Student: The target is an anti-sigma factor antagonist from Streptomyces, possibly just one domain of it: MIQPRPLTVDHTSDRRGTLLTLCGELDYEATGCVQEALRHVRLSAGERLVLDLSAVTFCDSNGVTLLVGAHRTARAQDADLAVTGLLPPVAKVLRITGLDTVLAVYGTPEEAFADVP

The starting binder is a nanobody, numbered sequentially along its chain: EVQLQASGGGFVQPGGSLRLSCAASGYIFSDFAIGWFRQAPGKEREFVSAISASSSGSTYYADSVKGRFTISRDNSKNTVYLQMNSLRAEDTATYYCAPAVLLDGKIINLEFKYWGQGTQVTVSS

Backbone model:
């Protein structure tokens, strides 16, 4: 029996940007949910999009592509992307792909918003 | 489904040359950078070279191959080539090609789990 595993995304506004809190697995089935959330992201120049991944337990090649899309969404609005709360399996994926050399990584959303350039 | 097929490997003496090909099938070739990666037995896979999707064809090389390898792209054939000159024993590996993207001047490998078949390059006396 295949159990449904929909990823969820909560949107929260911050004075210095936007927080998206993700819960579940970053895979092909997450594509629609993540893309819809990104369509609603509005950022001013210099602000930050922060993805809290502390409840994200899995990331495959589709998930990497979604993170690339999130980065591009932020850059298109003259903002940047930070990720937080990486669990070991996801942190490994970011390291292997090289994404950790591009994305800002923090322990918590509070740290990510405190360090906005 | 996108398939990237690497070919052109073989046996060569040190100082020799080989040209590898990466042919795309079922793939929108112009939308992605293409990267070459290699893995020797018992070692981790490492980046070798990449070429961007743009018509300018920006190229990127690992320090260990810079000046010896040249990457090129033929969009009319949906193919990326890696010309490998002045080959050394340390270049012995299975070579793989994979789609990539360029973010902030860095090459991000989009495939890290299912690489498909590679092509073996063996440099030995």
């Amino acid at each position: 029996m295949i159990q449904p595993r929909p990823l969820t995304v909560d949107h929260t506004s911050d004075r210095r940007g936007t927080l998206l809190t993700l819960c579940g697995e970053l895979d092909y089935e997450a594509t629609g949910c993540v893309q819809e959330a990104l369509r609603h992201v509005r950022l001013s120049a210099g602000e930050r999009l922060v993805l809290d991944l502390s409840a994200v337990t899995f990331c495959d090649s589709n998930g990497v592509t979604l993170l690339v899309g999130a980065h591009r969404t932020a850059r298109a609005q003259d903002a940047d992307l930070a990720v937080t709360g990486l669990l070991p399996p996801v942190a490994k994926v970011l390291r292997i792909t090289g994404l950790d050399t591009v994305l800002a990584v923090y322990g918590t959303p509070e740290e990510a918003f405190a360090d906005v350039p | 489904e996108v398939q990237l097929q690497a070919s052109g490997g073989g046996f060569v003496q040190p100082g020799g040359s080989l040209r590898l090909s990466c042919a795309a099938s079922g793939y929108i070739f112009s939308d992605f950078a293409i990267g070459w990666f290699r893995q020797a037995p018992g070692k981790e896979r490492e980046f070798v070279s990449a070429i961007s999707a743009s018509s300018s064809g920006s190229t990127y090389y690992a320090d260990s191959v810079k000046g010896r390898f040249t990457i090129s792209r033929d969009n009319s054939k949906n193919t990326v080539y890696l010309q490998m000159n002045s080959l050394r024993a340390e270049d012995t590996a299975t070579y793989y090609c994979a789609p990539a993207v360029l973010l902030d001047g860095k090459i991000i490998n989009l495939e890290f789990k299912y690489w498909g078949q590679g092509t073996q390059v063996t440099v030995s006396s």

Where is the site?

Tutor: On the target's helices it includes hydrophobic Val64, Val68, Val93, Ile96, Leu99 and Val102, polar Ser61, Thr65, His71, Thr97 and Thr101, and basic Arg72, Arg75 and Arg95. Loops contribute Cys59, Asp60 and Gly98. All structures and binding effects here are computed predictions, not laboratory measurements. Each step edits the parent, meaning the best design so far. That is initially the starting nanobody, which cannot be placed on the target with confidence.

Student: The first step changes Ile108 to Pro and Phe112 to Arg in the binder's CDR3 loop. Is that a gain or a loss for binding?

Tutor: A predicted loss. Proline restricts the backbone and arginine puts a charge in place of an aromatic ring, but neither design has a reliable pose, so contacts cannot explain the result.

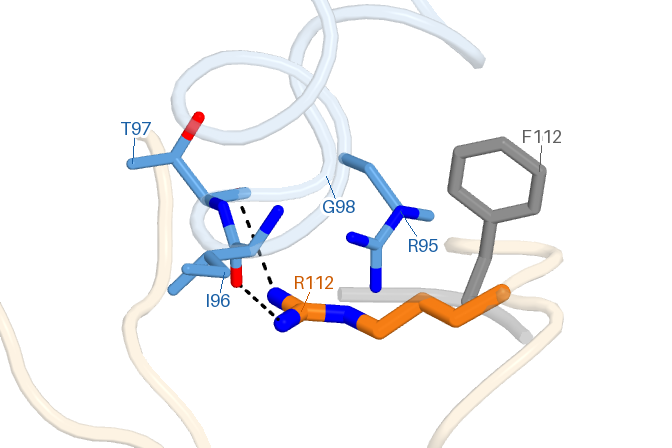
Phe112 to Arg near target Arg95, Ile96 and Thr97, with the old binder laid onto the new pose, the old side chain gray, the new one orange and target residues blue. The close-ups each come from a single predicted structure, whose polar contacts are dashed; some don't hold up in repeat predictions, and the text doesn't count them.

Student: Do Asp104 to His, Leu110 to Tyr and Lys113 to Phe, all in CDR3, give stronger binding than the parent's?

Tutor: No, predicted binding weakens. The loop loses two charges and gains three rings, and its placement stays uncertain.

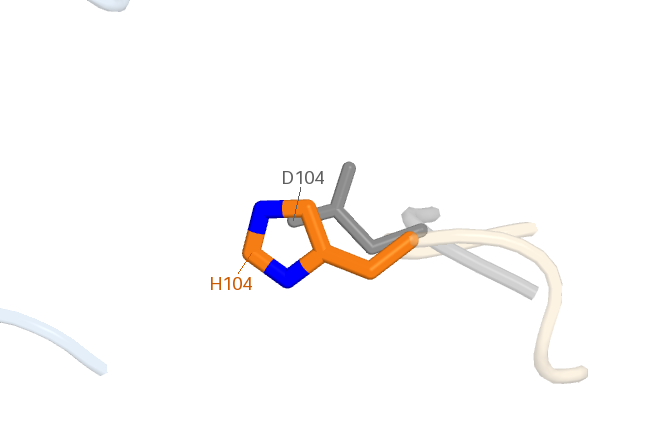
Asp104 to His, with the old binder laid onto the new pose and no target residue near enough to draw.

Student: Do Leu103 to Tyr and Ile108 to Leu, in the same loop, disrupt association with the target?

Tutor: Yes, modelled association suffers. One edit adds a polar-tipped ring and the other moves a branch point, with no trustworthy contacts to show which matters.

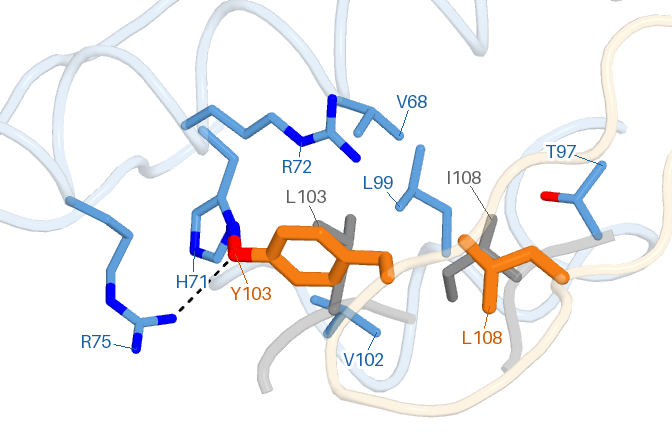
Leu103 to Tyr and Ile108 to Leu, with target Val68, His71, Arg72, Thr97 and Leu99.

Student: What do you predict for target engagement with Leu103 to Met alone?

Tutor: Probably weaker engagement. Methionine is still hydrophobic, though unbranched and more flexible. The pose remains unresolved.

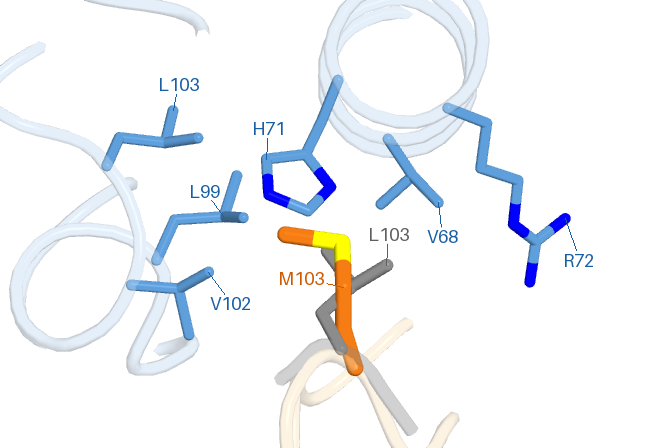
Binder Leu103 to Met, with target Val68, His71, Arg72 and Val102.

Student: Does Ile108 to Met help or hurt?

Tutor: It is expected to hurt. A longer, floppier side chain replaces a branched one, again without a dependable pose to interpret.

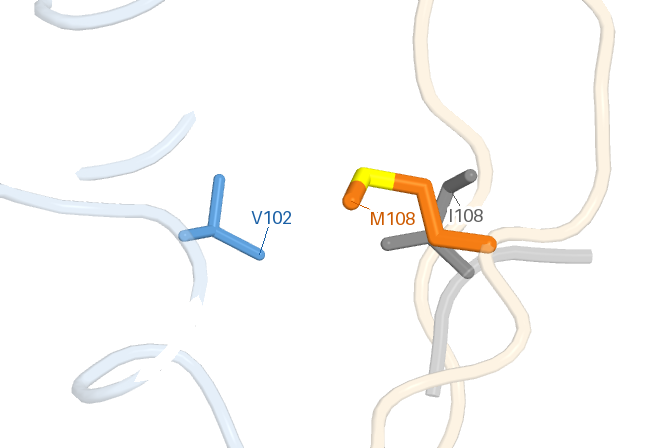
Ile108 to Met beside target Val102, with the old binder laid onto the new pose.

Student: Are Lys106 to Ser, Glu111 to Leu and Phe112 to Tyr a gain or a loss?

Tutor: A loss, by the prediction. These CDR3 edits remove two charges and add a hydroxyl to the ring, but the binder still has no clear placement.

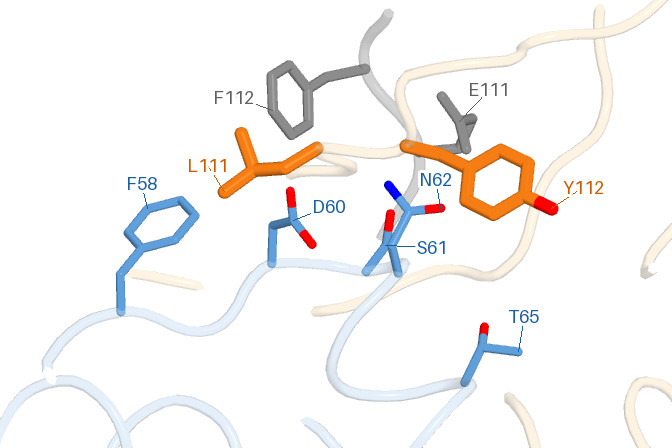
Phe112 to Tyr and Glu111 to Leu near target Asp60, Ser61 and Thr65, with the old binder laid onto the new pose.

Student: Does Leu103 to Ala strengthen binding over the parent?

Tutor: No, computed binding is weaker. Alanine offers much less hydrophobic surface, though with the pose in doubt I cannot name a lost contact.

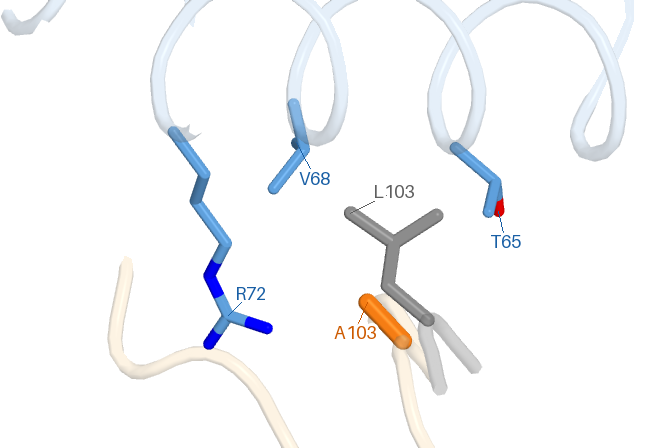
Leu103 to Ala near target Thr65, Val68 and Arg72, with the old binder laid onto the new pose.

Student: Do Leu103 to Phe and Asp104 to Ser disrupt association?

Tutor: Yes, in the prediction. One side chain grows and its neighbor loses its charge. No credible pose emerges, and the parent is still the starting sequence.

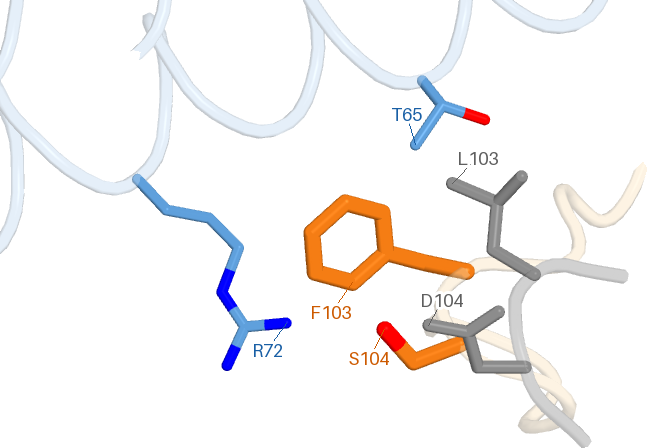
Leu103 to Phe and Asp104 to Ser near target Thr65 and Arg72, with the old binder laid onto the new pose.

Student: What happens to engagement with Ile108 to Val and Lys113 to Asp?

Tutor: Probably stronger engagement, and this becomes the parent. A pose is now predicted with some confidence. The binder's Val108 rests against target Thr97 and Leu99, while its Asp113 hydrogen-bonds to both the backbone and side chain of target Ser61. A compact hydrophobe and a short hydrogen-bond acceptor plausibly suit those spots, but the edits arrive together, so neither gets sole credit.

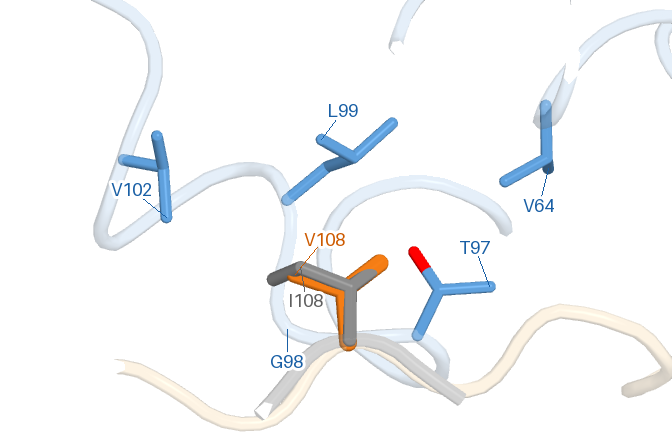
Ile108 to Val, with target Val64, Thr97, Gly98, Leu99 and Val102.

Student: Do Asp104 to Glu, Lys106 to Gly and Glu111 to Tyr help or hurt?

Tutor: They hurt predicted binding badly, and the pose becomes unreliable again. In the parent, Asp104 hydrogen-bonds to target His71 and forms a salt bridge with Arg75, Lys106 hydrogen-bonds to the backbone of target Thr101, and both touch Val102. The binder's Glu111 only grazes target Ser61. Lengthening the acid and removing the lysine side chain may undo that polar anchoring, though the tyrosine could also contribute.

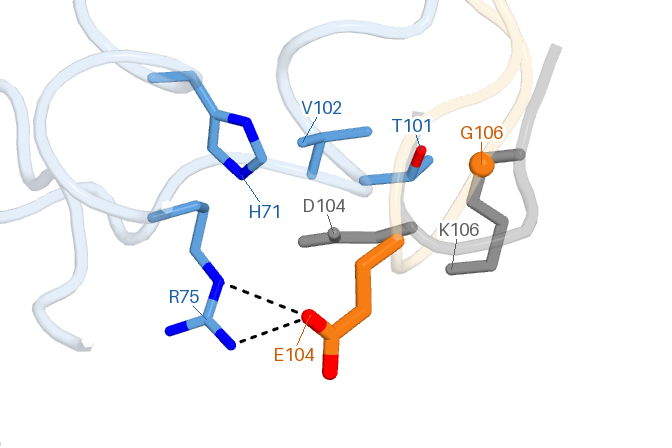
Asp104 to Glu and Lys106 to Gly, with target His71, Arg75, Thr101 and Val102.

Student: Are Val108 to Ile and Phe112 to Tyr a gain or a loss?

Tutor: A modelled loss. The binder's Ile108 keeps target Thr97 and Leu99 and also reaches Gly98. Its Tyr112 retains the phenylalanine's contacts with target Asp60, Ser61, Val64, Val93, Ile96 and Thr97, adding a hydrogen bond to the Cys59 backbone. Those additions don't explain a decline. Crowding, or the cost of burying a hydroxyl, is possible.

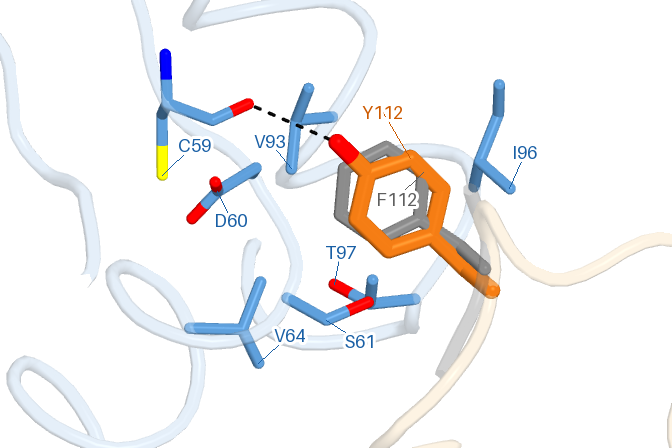
Phe112 to Tyr, with target Cys59, Asp60, Ser61, Val64, Val93, Ile96 and Thr97.

Student: Does Asn109 to Phe, in CDR3, give stronger binding than the parent's?

Tutor: Yes, stronger binding is predicted, and the edit is carried forward. Either residue makes the same backbone-to-backbone hydrogen bond with target Thr97, so contacts don't account for the gain. Phenylalanine may favor the loop shape that presents this backbone.

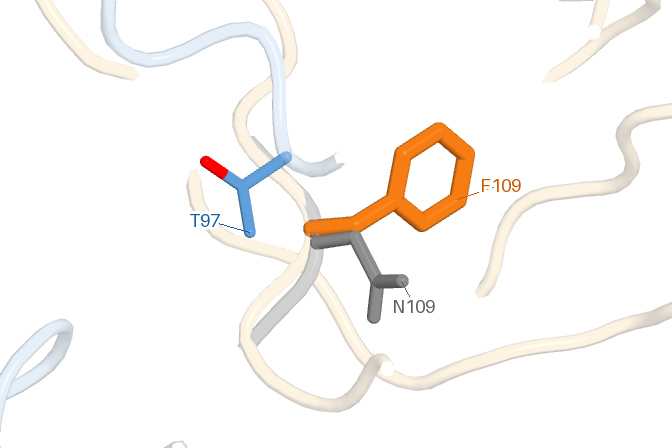
Asn109 to Phe, with target Thr97.

Student: Does Leu103 to Arg disrupt association?

Tutor: Yes, severely in the prediction, leaving no dependable pose. The parent's Leu103 nestles among target Val68, His71, Arg72 and Val102. Arginine would bring a positive charge to a partly hydrophobic patch beside another arginine. Methionine and alanine also fared worse in the starting design, which suggests that leucine's size and shape matter too.

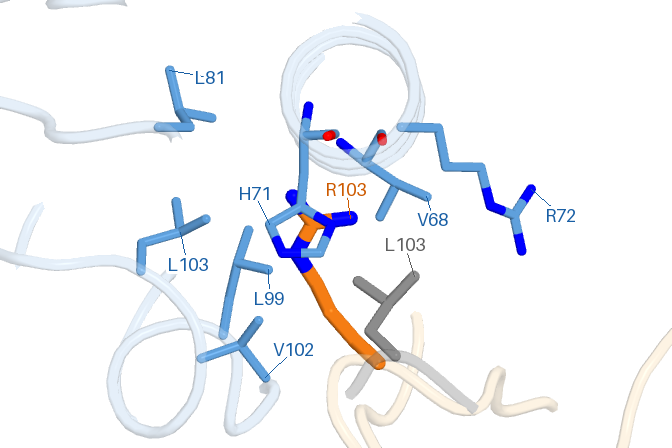
Binder Leu103 to Arg near target Val68, His71, Arg72 and Val102, with the variant laid onto the earlier design's pose.

Student: What do you predict for Ala53 to Leu in CDR2, with Leu110 to Met and Glu111 to Asp in CDR3?

Tutor: Probably stronger engagement, making this the new parent. The backbone of Leu110 hydrogen-bonds to target Ser61, whereas Met110 instead lies against target Val64, Thr65 and Val68. The shorter Asp111 gives up the hydrogen bond that Glu111 makes to Ser61 in the previous parent, while the binder's Asp113 gains packing on that serine. Binder position 53 has no consistent target contact either way. Flexible methionine fitting a largely nonpolar surface is an attractive explanation, but it is not tested alone.

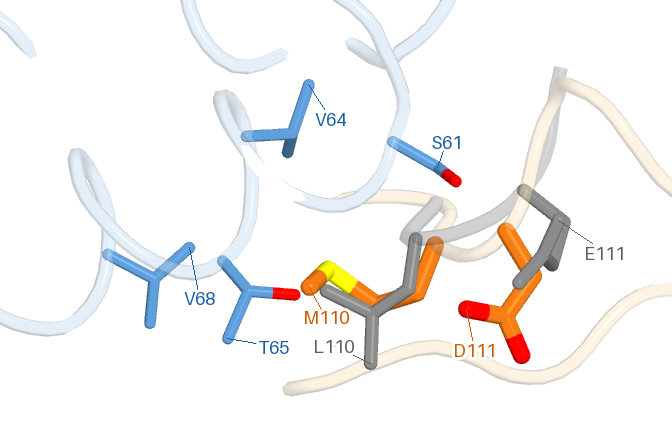
Leu110 to Met and Glu111 to Asp, with target Ser61, Val64, Thr65 and Val68.

Student: Do Lys106 to Arg and Phe112 to His help or hurt?

Tutor: They are expected to hurt greatly. The binder's Arg106 still touches target Val102 but lacks lysine's hydrogen bond to the Thr101 backbone. Its His112 gains hydrogen bonds with target Cys59 and Ser61 but stops packing against Ser61 and Val64. Elsewhere, binder Leu103 loses target Arg72, and Met110 loses Val64. A smaller, more polar ring may fill this hydrophobic spot poorly, though either edit could be responsible.

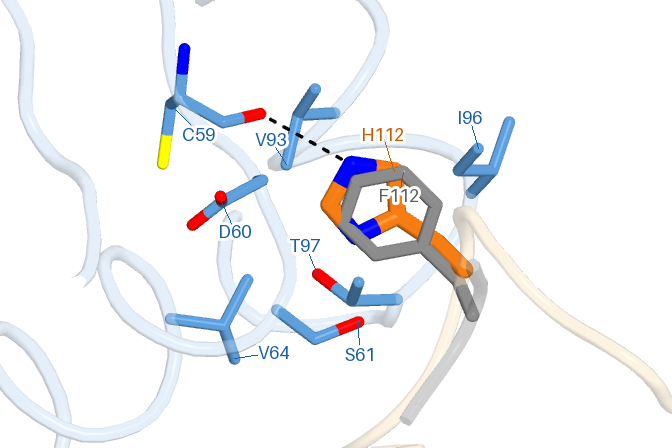
Phe112 to His, with target Cys59, Asp60, Ser61, Val64, Val93, Ile96 and Thr97.

Student: Are Lys106 to Arg, Ile107 to Trp and Phe112 to His together a gain or a loss?

Tutor: A large predicted loss. Arg106 again misses the target's Thr101 backbone, and His112 now contacts only target Ile96. Trp107, like the isoleucine, merely brushes target Thr97, so its bulk buys little. Binder Leu103 loses target Arg72, Asp104 loses Val102, and Asp113 moves away from the like-charged Asp60. The interface appears to loosen broadly.

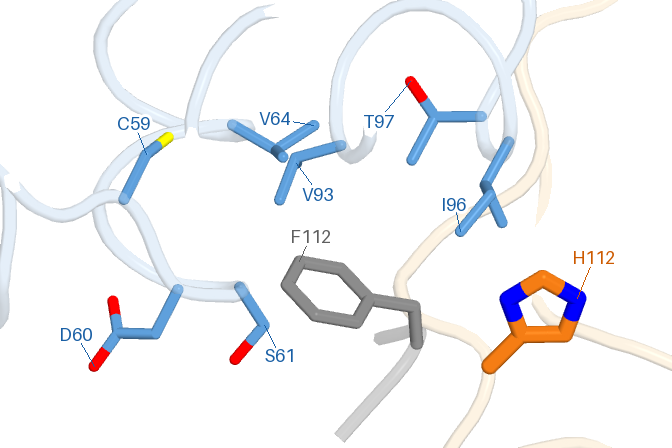
Phe112 to His in the variant carrying Trp107, with target Ser61, Val64, Val93, Ile96 and Thr97.

Student: Do Ser58 to Thr in CDR2, Val108 to Ile and Asp111 to Glu give stronger binding than the parent's?

Tutor: No, modelled binding weakens sharply. Binder position 58 has no lasting target contact, and either acid at 111 only skims target Ser61. Ile108 adds target Gly98 and Val102 to its neighbors, but the binder's Asp113 moves away from target Asp60 and loses both its packing on Ser61 and its hydrogen bond to that backbone. The extra bulk at 108 may shift the loop, though that edit is not isolated.

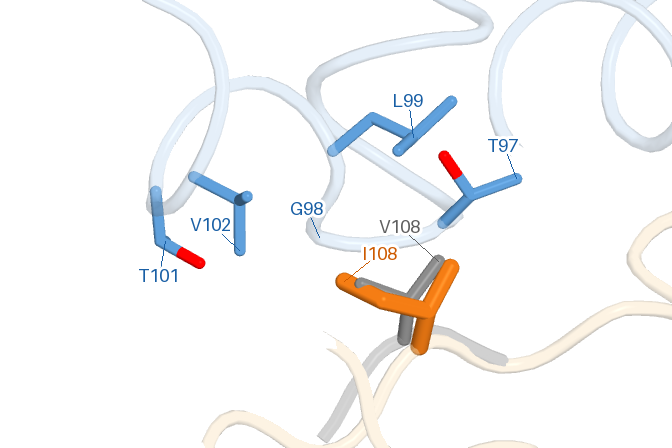
Val108 to Ile, with target Thr97, Gly98, Leu99, Thr101 and Val102.

Student: Which design is best overall?

Tutor: The one carrying Ala53 to Leu, Ile108 to Val, Asn109 to Phe, Leu110 to Met, Glu111 to Asp and Lys113 to Asp. It is predicted to bind far better than the start, with moderate confidence in its interface. Its sequence is: EVQLQASGGGFVQPGGSLRLSCAASGYIFSDFAIGWFRQAPGKEREFVSAISLSSSGSTYYADSVKGRFTISRDNSKNTVYLQMNSLRAEDTATYYCAPAVLLDGKIVFMDFDYWGQGTQVTVSS

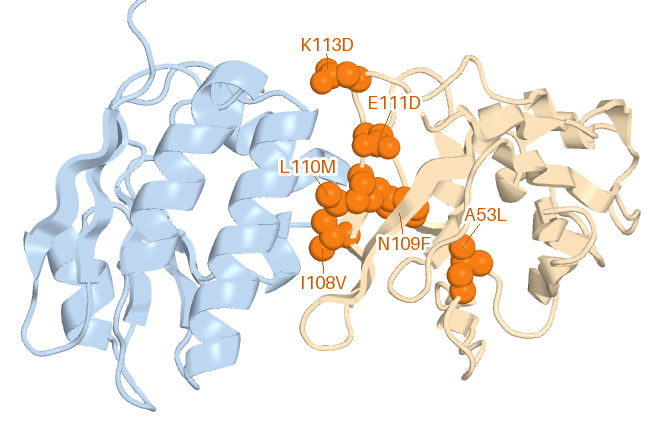
The whole final complex, with the target pale blue, the binder pale orange and side chains that differ from the start as orange spheres.

Student: What does this target want from a binder?

Tutor: The predictions favor an interface carried by CDR3, with hydrophobic side chains of the right size. These are Leu103 against target Val68 and Val102, compact Val108 against Thr97 and Leu99, Met110 against Val64, Thr65 and Val68, and Phe112 against Val64, Val93 and Ile96. Phenylalanine is also favored at binder position 109, whose backbone pairs with target Thr97.

For polar anchors they favor Asp104 toward target His71 and Arg75, Lys106 toward the Thr101 backbone, and Asp113 toward Ser61, despite the nearby negative charge of Asp60.

They disfavor replacing the binder's Leu103, especially with arginine. Designs that alter Asp104 or Lys106, enlarge Val108 or make 112 more polar also fare worse, although those edits always come with others. Extra contacts or hydrogen bonds at one position do not by themselves mean stronger predicted binding.